User: A phenylalanine sits amid the helices of this site on a pentatricopeptide repeat-containing protein from Mesangiospermae. How does my 63-residue minibinder meet that surface?

Target: MDRATMLFEEMPKRDLISYCSMIQGLSIHGRGAQAVGLFARMLNEEVAPDDVAFTVILTACSHAGLVKEGCHYFDAMINDYSIVPSPDHYACMVDVLGRSGKLKAAYELIKSMPVEPHTGAWGALLGACNLHGDIELGKEIADRLFELEPLNAGNYVALSNIYAAADRWVDVSSVRSKMSERGVRKVLGCSRI

Starting binder: MRPKFKSKEQEKRFHKAYRKDFKRRKREFKRAVGRGEDEEDAFVRLFIEFSKFYKQLLKEMKQ

Predicted complex (target, then binder):
């Protein structure tokens, strides 16, 4: 990371690709606040962001717990750069809000999407419910995902984990029974045939 | 992805409505903080109001 930073600062001119690569690198290495600062620097140098640049910065905000910054950049994407938010941008914002414990706001955000949310947005919220122990909302989200992706074992495992973390072992068994009843199998390295 | 407007007039109406809502949200944020609402909670609440406004604006622009 530090060598990449040195090379970046030694460049005679930095463009959108070089900025986004560095921002993503900082974010992946747990330096999300620095990634946000670099994005602001890019804007001050009048390097115009695109759809991908906003995905990169929203992801960095999520990892760094920078809720206000995430909301700000989502709004700026529309207002300052005339970019229509994609389902991926919404999923990033759901993750920003959800990881910070603002679960009701994340739910309302999904409900406010102008198009049908893809499963990624619901999946992010389900993960946040598990992180923050919200059993009731977690069950609601999982039930939606069961209808949207009936054969995706990951959704059943996620709900089972929510119940297990709450010592709700009867409910864990119920989820496992539902999974078996619907013919859903875990396709992992445990295939013996 | 860029918005696809049916006309220059539709584009002008979209941006005008957006700017009006943005100014409204800025005023309401200052009032909310002045009443003692937590800054982050106020910011998030108004962000969700914006998201609902944006959905409605896009729906109206399809007419």
């Amino acid at each position: 990371m530090d060598r990449a930073t040195m090379l970046f600062e030694e460049m005679p001119k930095r463009d959108l690709i070089s900025y986004c690569s560095m921002i993503q690198g900082l974010s992946i290495h747990g330096r999300g606040a620095q990634a946000v600062g670099l994005f602001a620097r890019m804007l001050n140098e009048e390097v115009a962001p695109d759809d991908v640049a906003f995905t990169v910065i929203l992801t960095a905000c999520s990892h760094a717990g920078l809720v206000k910054e995430g909301c700000h950049y989502f709004d700026a994407m529309i207002n300052d750069y005339s970019i229509v938010p994609s389902p991926d941008h919404y999923a990033c914002m759901v993750d920003v809000l959800g990881r910070s414990g603002k679960l009701k706001a994340a739910y309302e955000l999904i409900k406010s999407m102008p198009v049908e949310p893809h499963t990624g947005a619901w999946g992010a919220l389900l993960g946040a419910c598990n992180l923050h122990g919200d059993i009731e909302l977690g069950k609601e989200i999982a039930d939606r995902l069961f209808e949207l992706e009936p054969l995706n074992a990951g959704n059943y495992v996620a709900l089972s984990n929510i119940y297990a973390a709450a010592d709700r072992w009867v409910d864990v068994s119920s989820v496992r029974s539902k999974m078996s009843e619907r013919g859903v199998r875990k396709v992992l390295g445990c295939s013996r045939i | 992805m860029r918005p696809k407007f049916k006309s220059k007039e539709q584009e002008k109406r979209f941006h005008k409505a957006y700017r009006k809502d943005f100014k409204r949200r800025k005023r309401e944020f200052k009032r909310a903080v002045g009443r003692g609402e937590d800054e982050e909670d106020a910011f998030v609440r108004l962000f969700i109001e914006f998201s609902k406004f944006y959905k409605q604006l896009l729906k109206e622009m399809k007419q």

Model: All the structures and binding effects here are computational predictions, with no experimental measurement behind them. The binder's second helix lays F47 against that phenylalanine, target F74, in a hydrophobic patch bordered by charged residues. Its first helix faces target D75, I78 and N79, and its N-terminal loop runs beside target V84. Each round tests a substitution against the baseline, the best design so far.

User: Quick check on Y54→M: gain, loss, or wash?

Model: A predicted loss, so the start remains the baseline. Binder Y54, on the second helix, rests against target I78 and P85. The methionine variant cannot be placed reliably, so there are no new contacts to explain the drop.

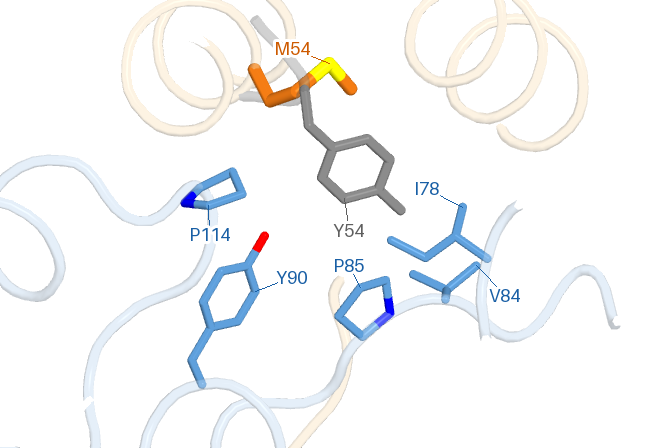
Y54→M, with the old side chain gray, the new one orange, and target residues including I78 and P85 blue. In every panel, a dashed line is a polar contact in that particular model; the text counts only contacts that most of the models share.

User: After F43→I, does binding go down?

Model: No, predicted binding rises sharply, and this becomes the baseline. Both side chains sit against target K68 and C71 from the second helix, while binder F22 gains contact with target D75. The smaller isoleucine may let the helices settle more comfortably onto the surface.

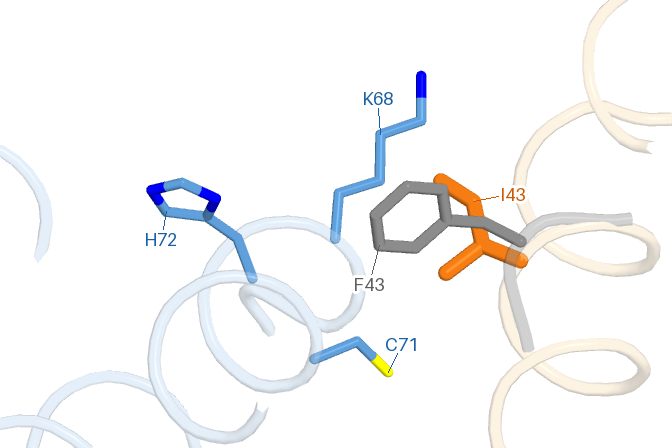
F43→I beside target K68, C71 and H72.

User: Should I48→W be avoided?

Model: Yes, computed binding drops steeply, so I48 stays. This second-helix isoleucine nestles against target A105 and L109. With tryptophan, the binder adopts a different pose and the ring meets target L7, suggesting that the original space suits it poorly.

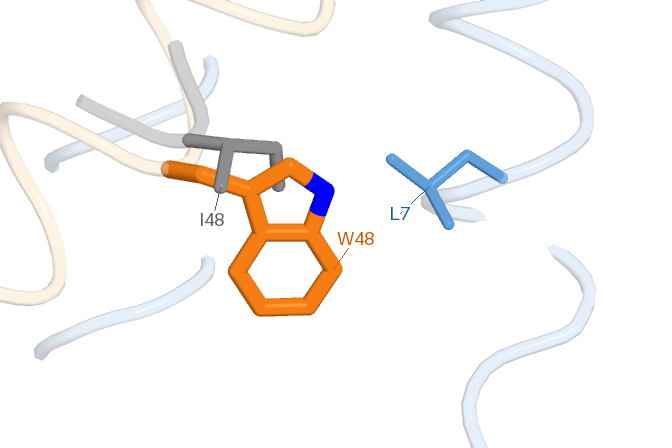
I48→W near target L7, with the old binder laid onto the new pose.

User: Does R2→H weaken or strengthen the association?

Model: Neither, as modelled, and the baseline keeps R2. In the binder's N-terminal loop, arginine only grazes target Y81, S82 and V84. Histidine leans on target S82 and hydrogen-bonds to its backbone, without a clear benefit.

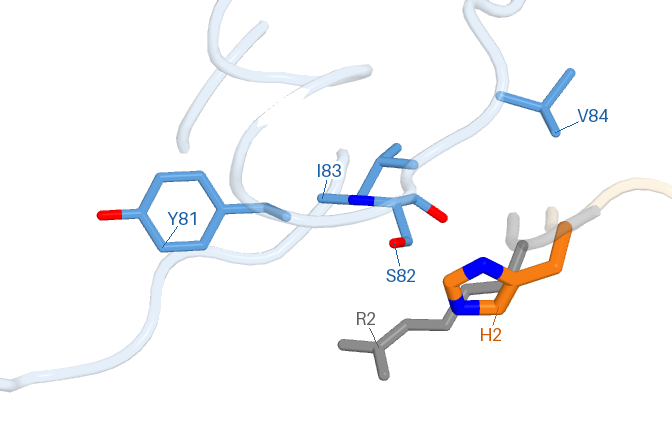
R2→H alongside target Y81, S82, I83 and V84.

User: What is your verdict on I48→F: a help, a hindrance, or neither?

Model: A large predicted hindrance, and it is set aside. No dependable pose emerges to compare with isoleucine's fit against target A105 and L109. Together with the tryptophan result, it suggests that aromatic rings are too bulky here.

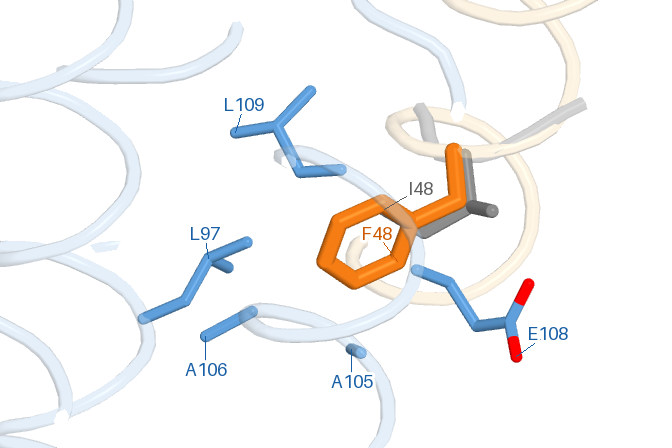
I48→F laid onto the earlier design's pose, near target A105, E108 and L109.

User: True or false: Y54→L would outperform the baseline.

Model: False, it is expected to underperform, so tyrosine stays. Leucine still touches target P85 but loses target I78. Hydrophobic character alone seems insufficient, perhaps because spanning both residues takes a broad ring.

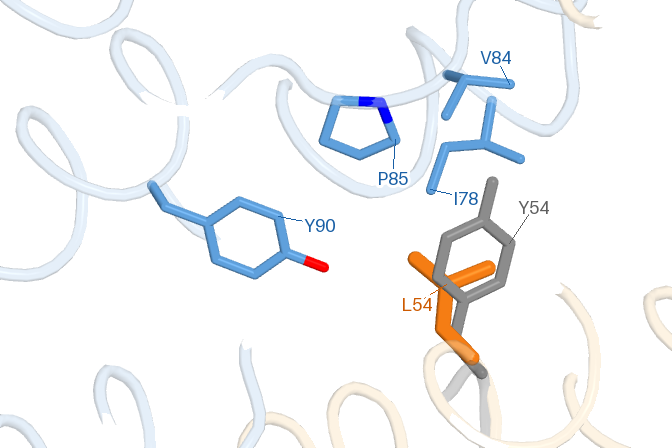
Y54→L with target I78, V84, P85 and Y90.

User: Is L58→S a gain, a loss, or a wash?

Model: A wash in the predictions, leaving the baseline unchanged. Leucine, late in the second helix, lies against target P114. Serine hardly reaches that proline, and binder K55 loses its contact with it too, so this peripheral packing appears dispensable.

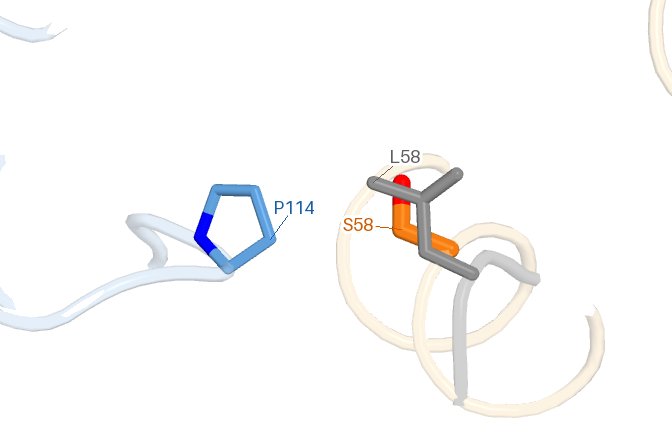
L58→S next to target P114.

User: Does binding fall after F47→L?

Model: Yes, predicted binding falls a long way, and F47 is retained. Its ring reaches target C71, F74, M93 and L109, whereas leucine keeps only F74 and L109. The pose shifts, and despite new contacts elsewhere, binder M1 and P3 lose their hold on target V84. Leucine probably leaves the central patch underfilled.

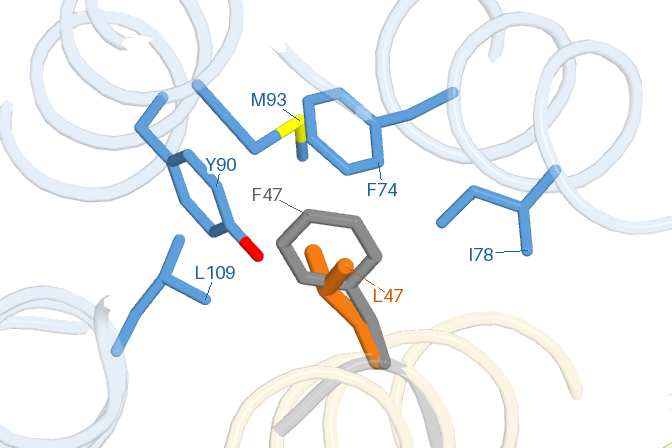
F47→L near target F74, M93 and L109, with the old binder laid onto the new pose.

User: Is R2→S one to avoid?

Model: Not necessarily; it is computed to be neutral and is not carried forward. Like histidine, serine replaces arginine's glancing contacts with a hydrogen bond to the backbone of target S82. Such a bond may do little more than replace one to water.

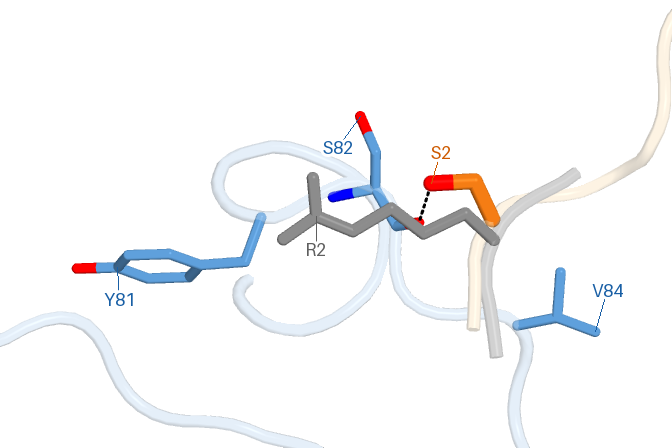
R2→S beside target Y81, S82 and V84.

User: Is the association weaker or stronger with E39→N?

Model: Neither, by prediction, so E39 stays. In the baseline, this second-helix glutamate only brushes target K68, although the two form a salt bridge in the starting design. Asparagine makes no lasting contact, and there is apparently little left to lose.

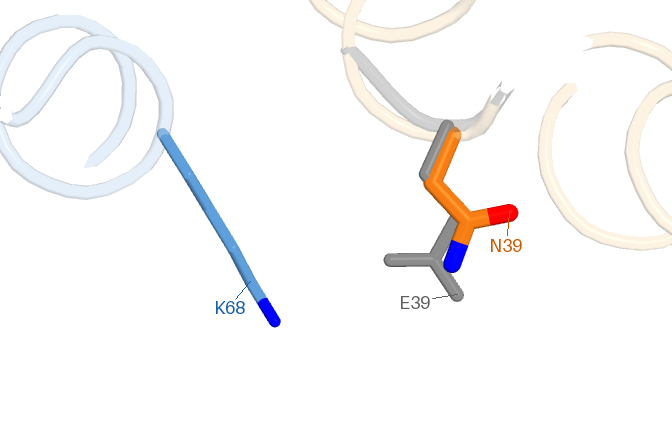
E39→N with target K68.

User: Would you call F22→R a help, a hindrance, or neither?

Model: A predicted help, and it joins I43 in the baseline. On the first helix, phenylalanine offers only a nonpolar ring to target D75. Arginine keeps that contact, adds a salt bridge to it and reaches target N79. Matching the charge plausibly outweighs losing binder Y18's hydrogen bond to the target D75 backbone and binder K55's contact with target M113.

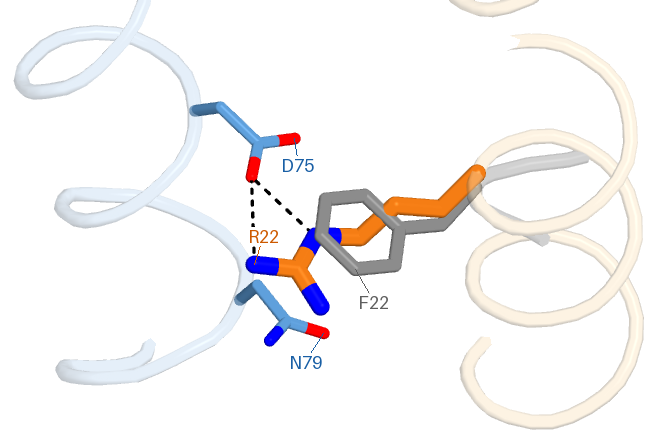
F22→R facing target D75 and N79.

User: True or false: S51→T would beat the baseline.

Model: False, the two are predicted to tie, so serine remains. Either side chain hydrogen-bonds from the second helix to target S112. Threonine, with its extra methyl group, also touches target L109. Binder K55 regains target M113 while binder Y54 loses a contact with target P114, so the changes may cancel.

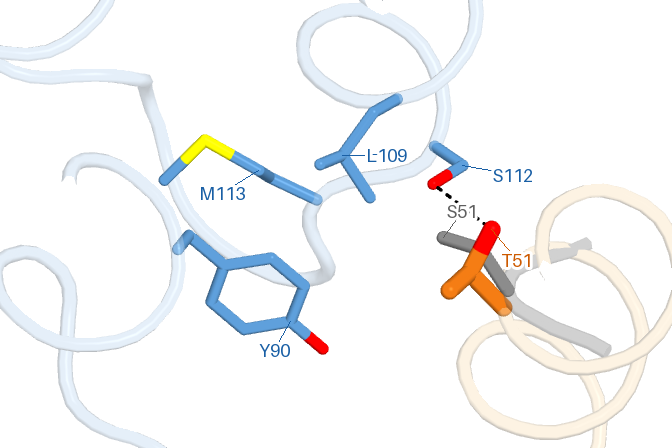
S51→T among target Y90, L109, S112 and M113.

User: Gain, loss, or wash for Y54→T?

Model: A computed loss, and the baseline holds. Tyrosine here covers target I78, P85 and P114, while threonine reaches only P114. Other contacts come and go across the interface, but methionine, leucine and threonine all falling short points to a need for the ring's breadth.

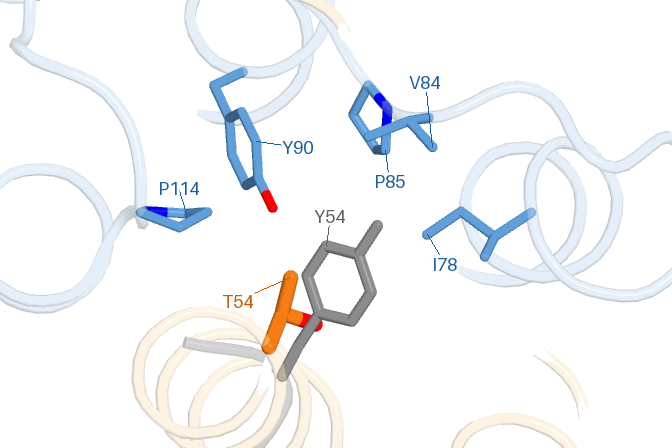
Y54→T near target I78, P85 and P114.

User: With R22 now in place, does I48→W lower binding?

Model: Yes, modelled binding is far weaker, so isoleucine is kept. Tryptophan touches target E108 instead of A105 and L109, as though it cannot enter the space isoleucine fills. An added salt bridge from binder R22 to target D80 does not rescue it.

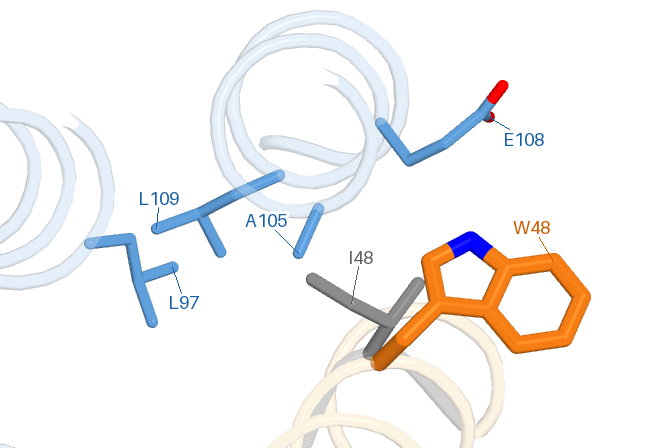
I48→W with target L97, A105, E108 and L109.

User: Should I steer clear of Y18→L?

Model: No, it boosts predicted binding and enters the baseline. On the first helix, tyrosine hydrogen-bonds to target D75 and lies against I78 and N79; leucine keeps only I78. Meanwhile, binder R22 gains a salt bridge to target D80, and binder F50 trades target F74 for D75. The smaller residue may give arginine room to engage both aspartates, though that new bridge also appears in weaker variants and is unlikely to be the whole explanation.

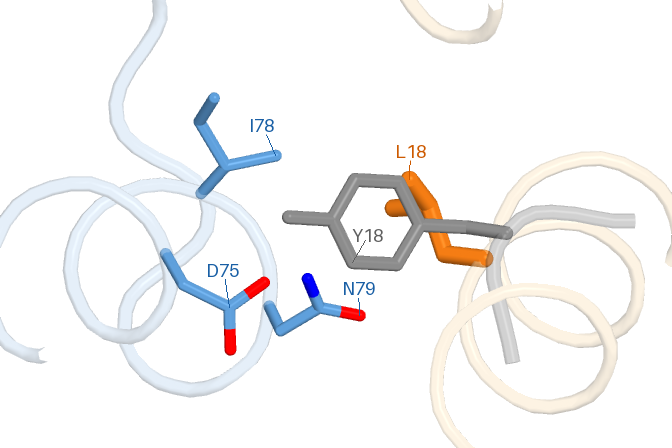
Y18→L beside target D75, I78 and N79.

User: Does I48→V loosen or tighten the association?

Model: It is expected to do neither, and I48 stays. Valine keeps target A105 and touches E108 in place of L109. Set against the aromatic variants, this suggests that a compact, branched side chain matters more than the exact contacts.

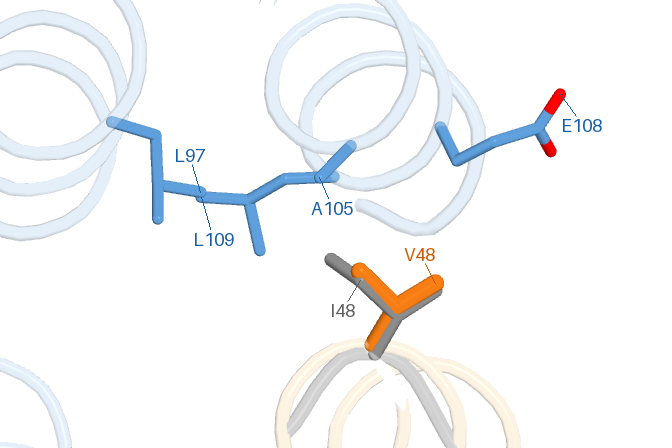
I48→V among target L97, A105, E108 and L109.

User: And your verdict on P3→R: help, hindrance, or neither?

Model: Neither, really, in the predictions, so proline is kept. Both residues rest on target V84 from the N-terminal loop, and arginine finds no salt bridge. Binder Y54 picks up target P114 with no clear effect.

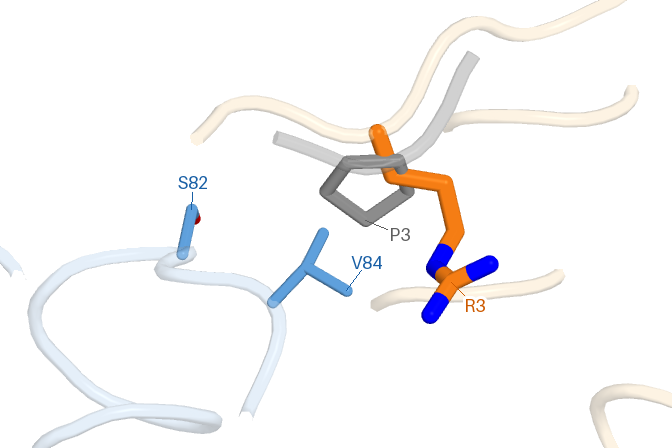
P3→R next to target S82 and V84.

User: Which design comes out best overall?

Model: The one carrying Y18→L + F22→R + F43→I. It is predicted to bind far better than the start, and its interface is modelled with confidence.

Its sequence: MRPKFKSKEQEKRFHKALRKDRKRRKREFKRAVGRGEDEEDAIVRLFIEFSKFYKQLLKEMKQ

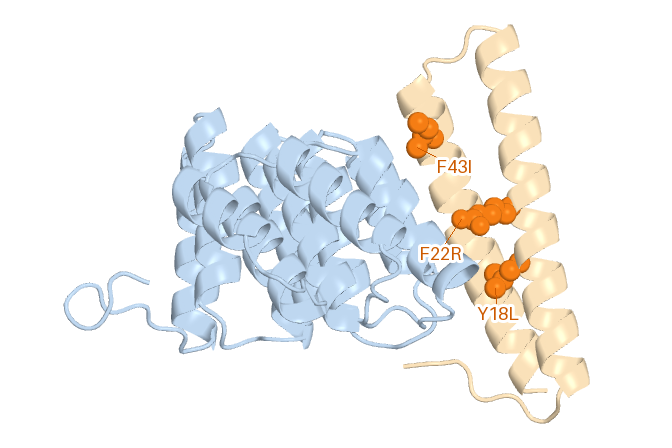
The whole final complex, with the target pale blue, the binder pale orange, and the side chains of Y18→L + F22→R + F43→I as orange spheres.

User: So what does this target want from a binder?

Model: The predictions favor a hydrophobic helix face with each side chain sized to its place. Binder position 47 prefers phenylalanine, spanning target C71, F74, M93 and L109, and position 54 prefers tyrosine, across target I78 and P85. Compact aliphatic residues do better elsewhere: isoleucine at 43 against target K68 and C71, isoleucine or valine at 48 beside target A105, and, on the first helix, leucine at 18 against target I78.

Around that core, they favor complementary charge, notably arginine at binder position 22 facing target D75 and D80. The model also pairs binder R25 with target D75, binder E40 and D41 with target K102, and binder K52 with target E108, though no round tests those positions.

Binder positions 2, 3, 39, 51 and 58 tolerate the substitutions tried without clear gain. For predicted binding, the things to avoid are aromatic bulk at 43 or 48 and trading the rings at 47 or 54 for smaller side chains.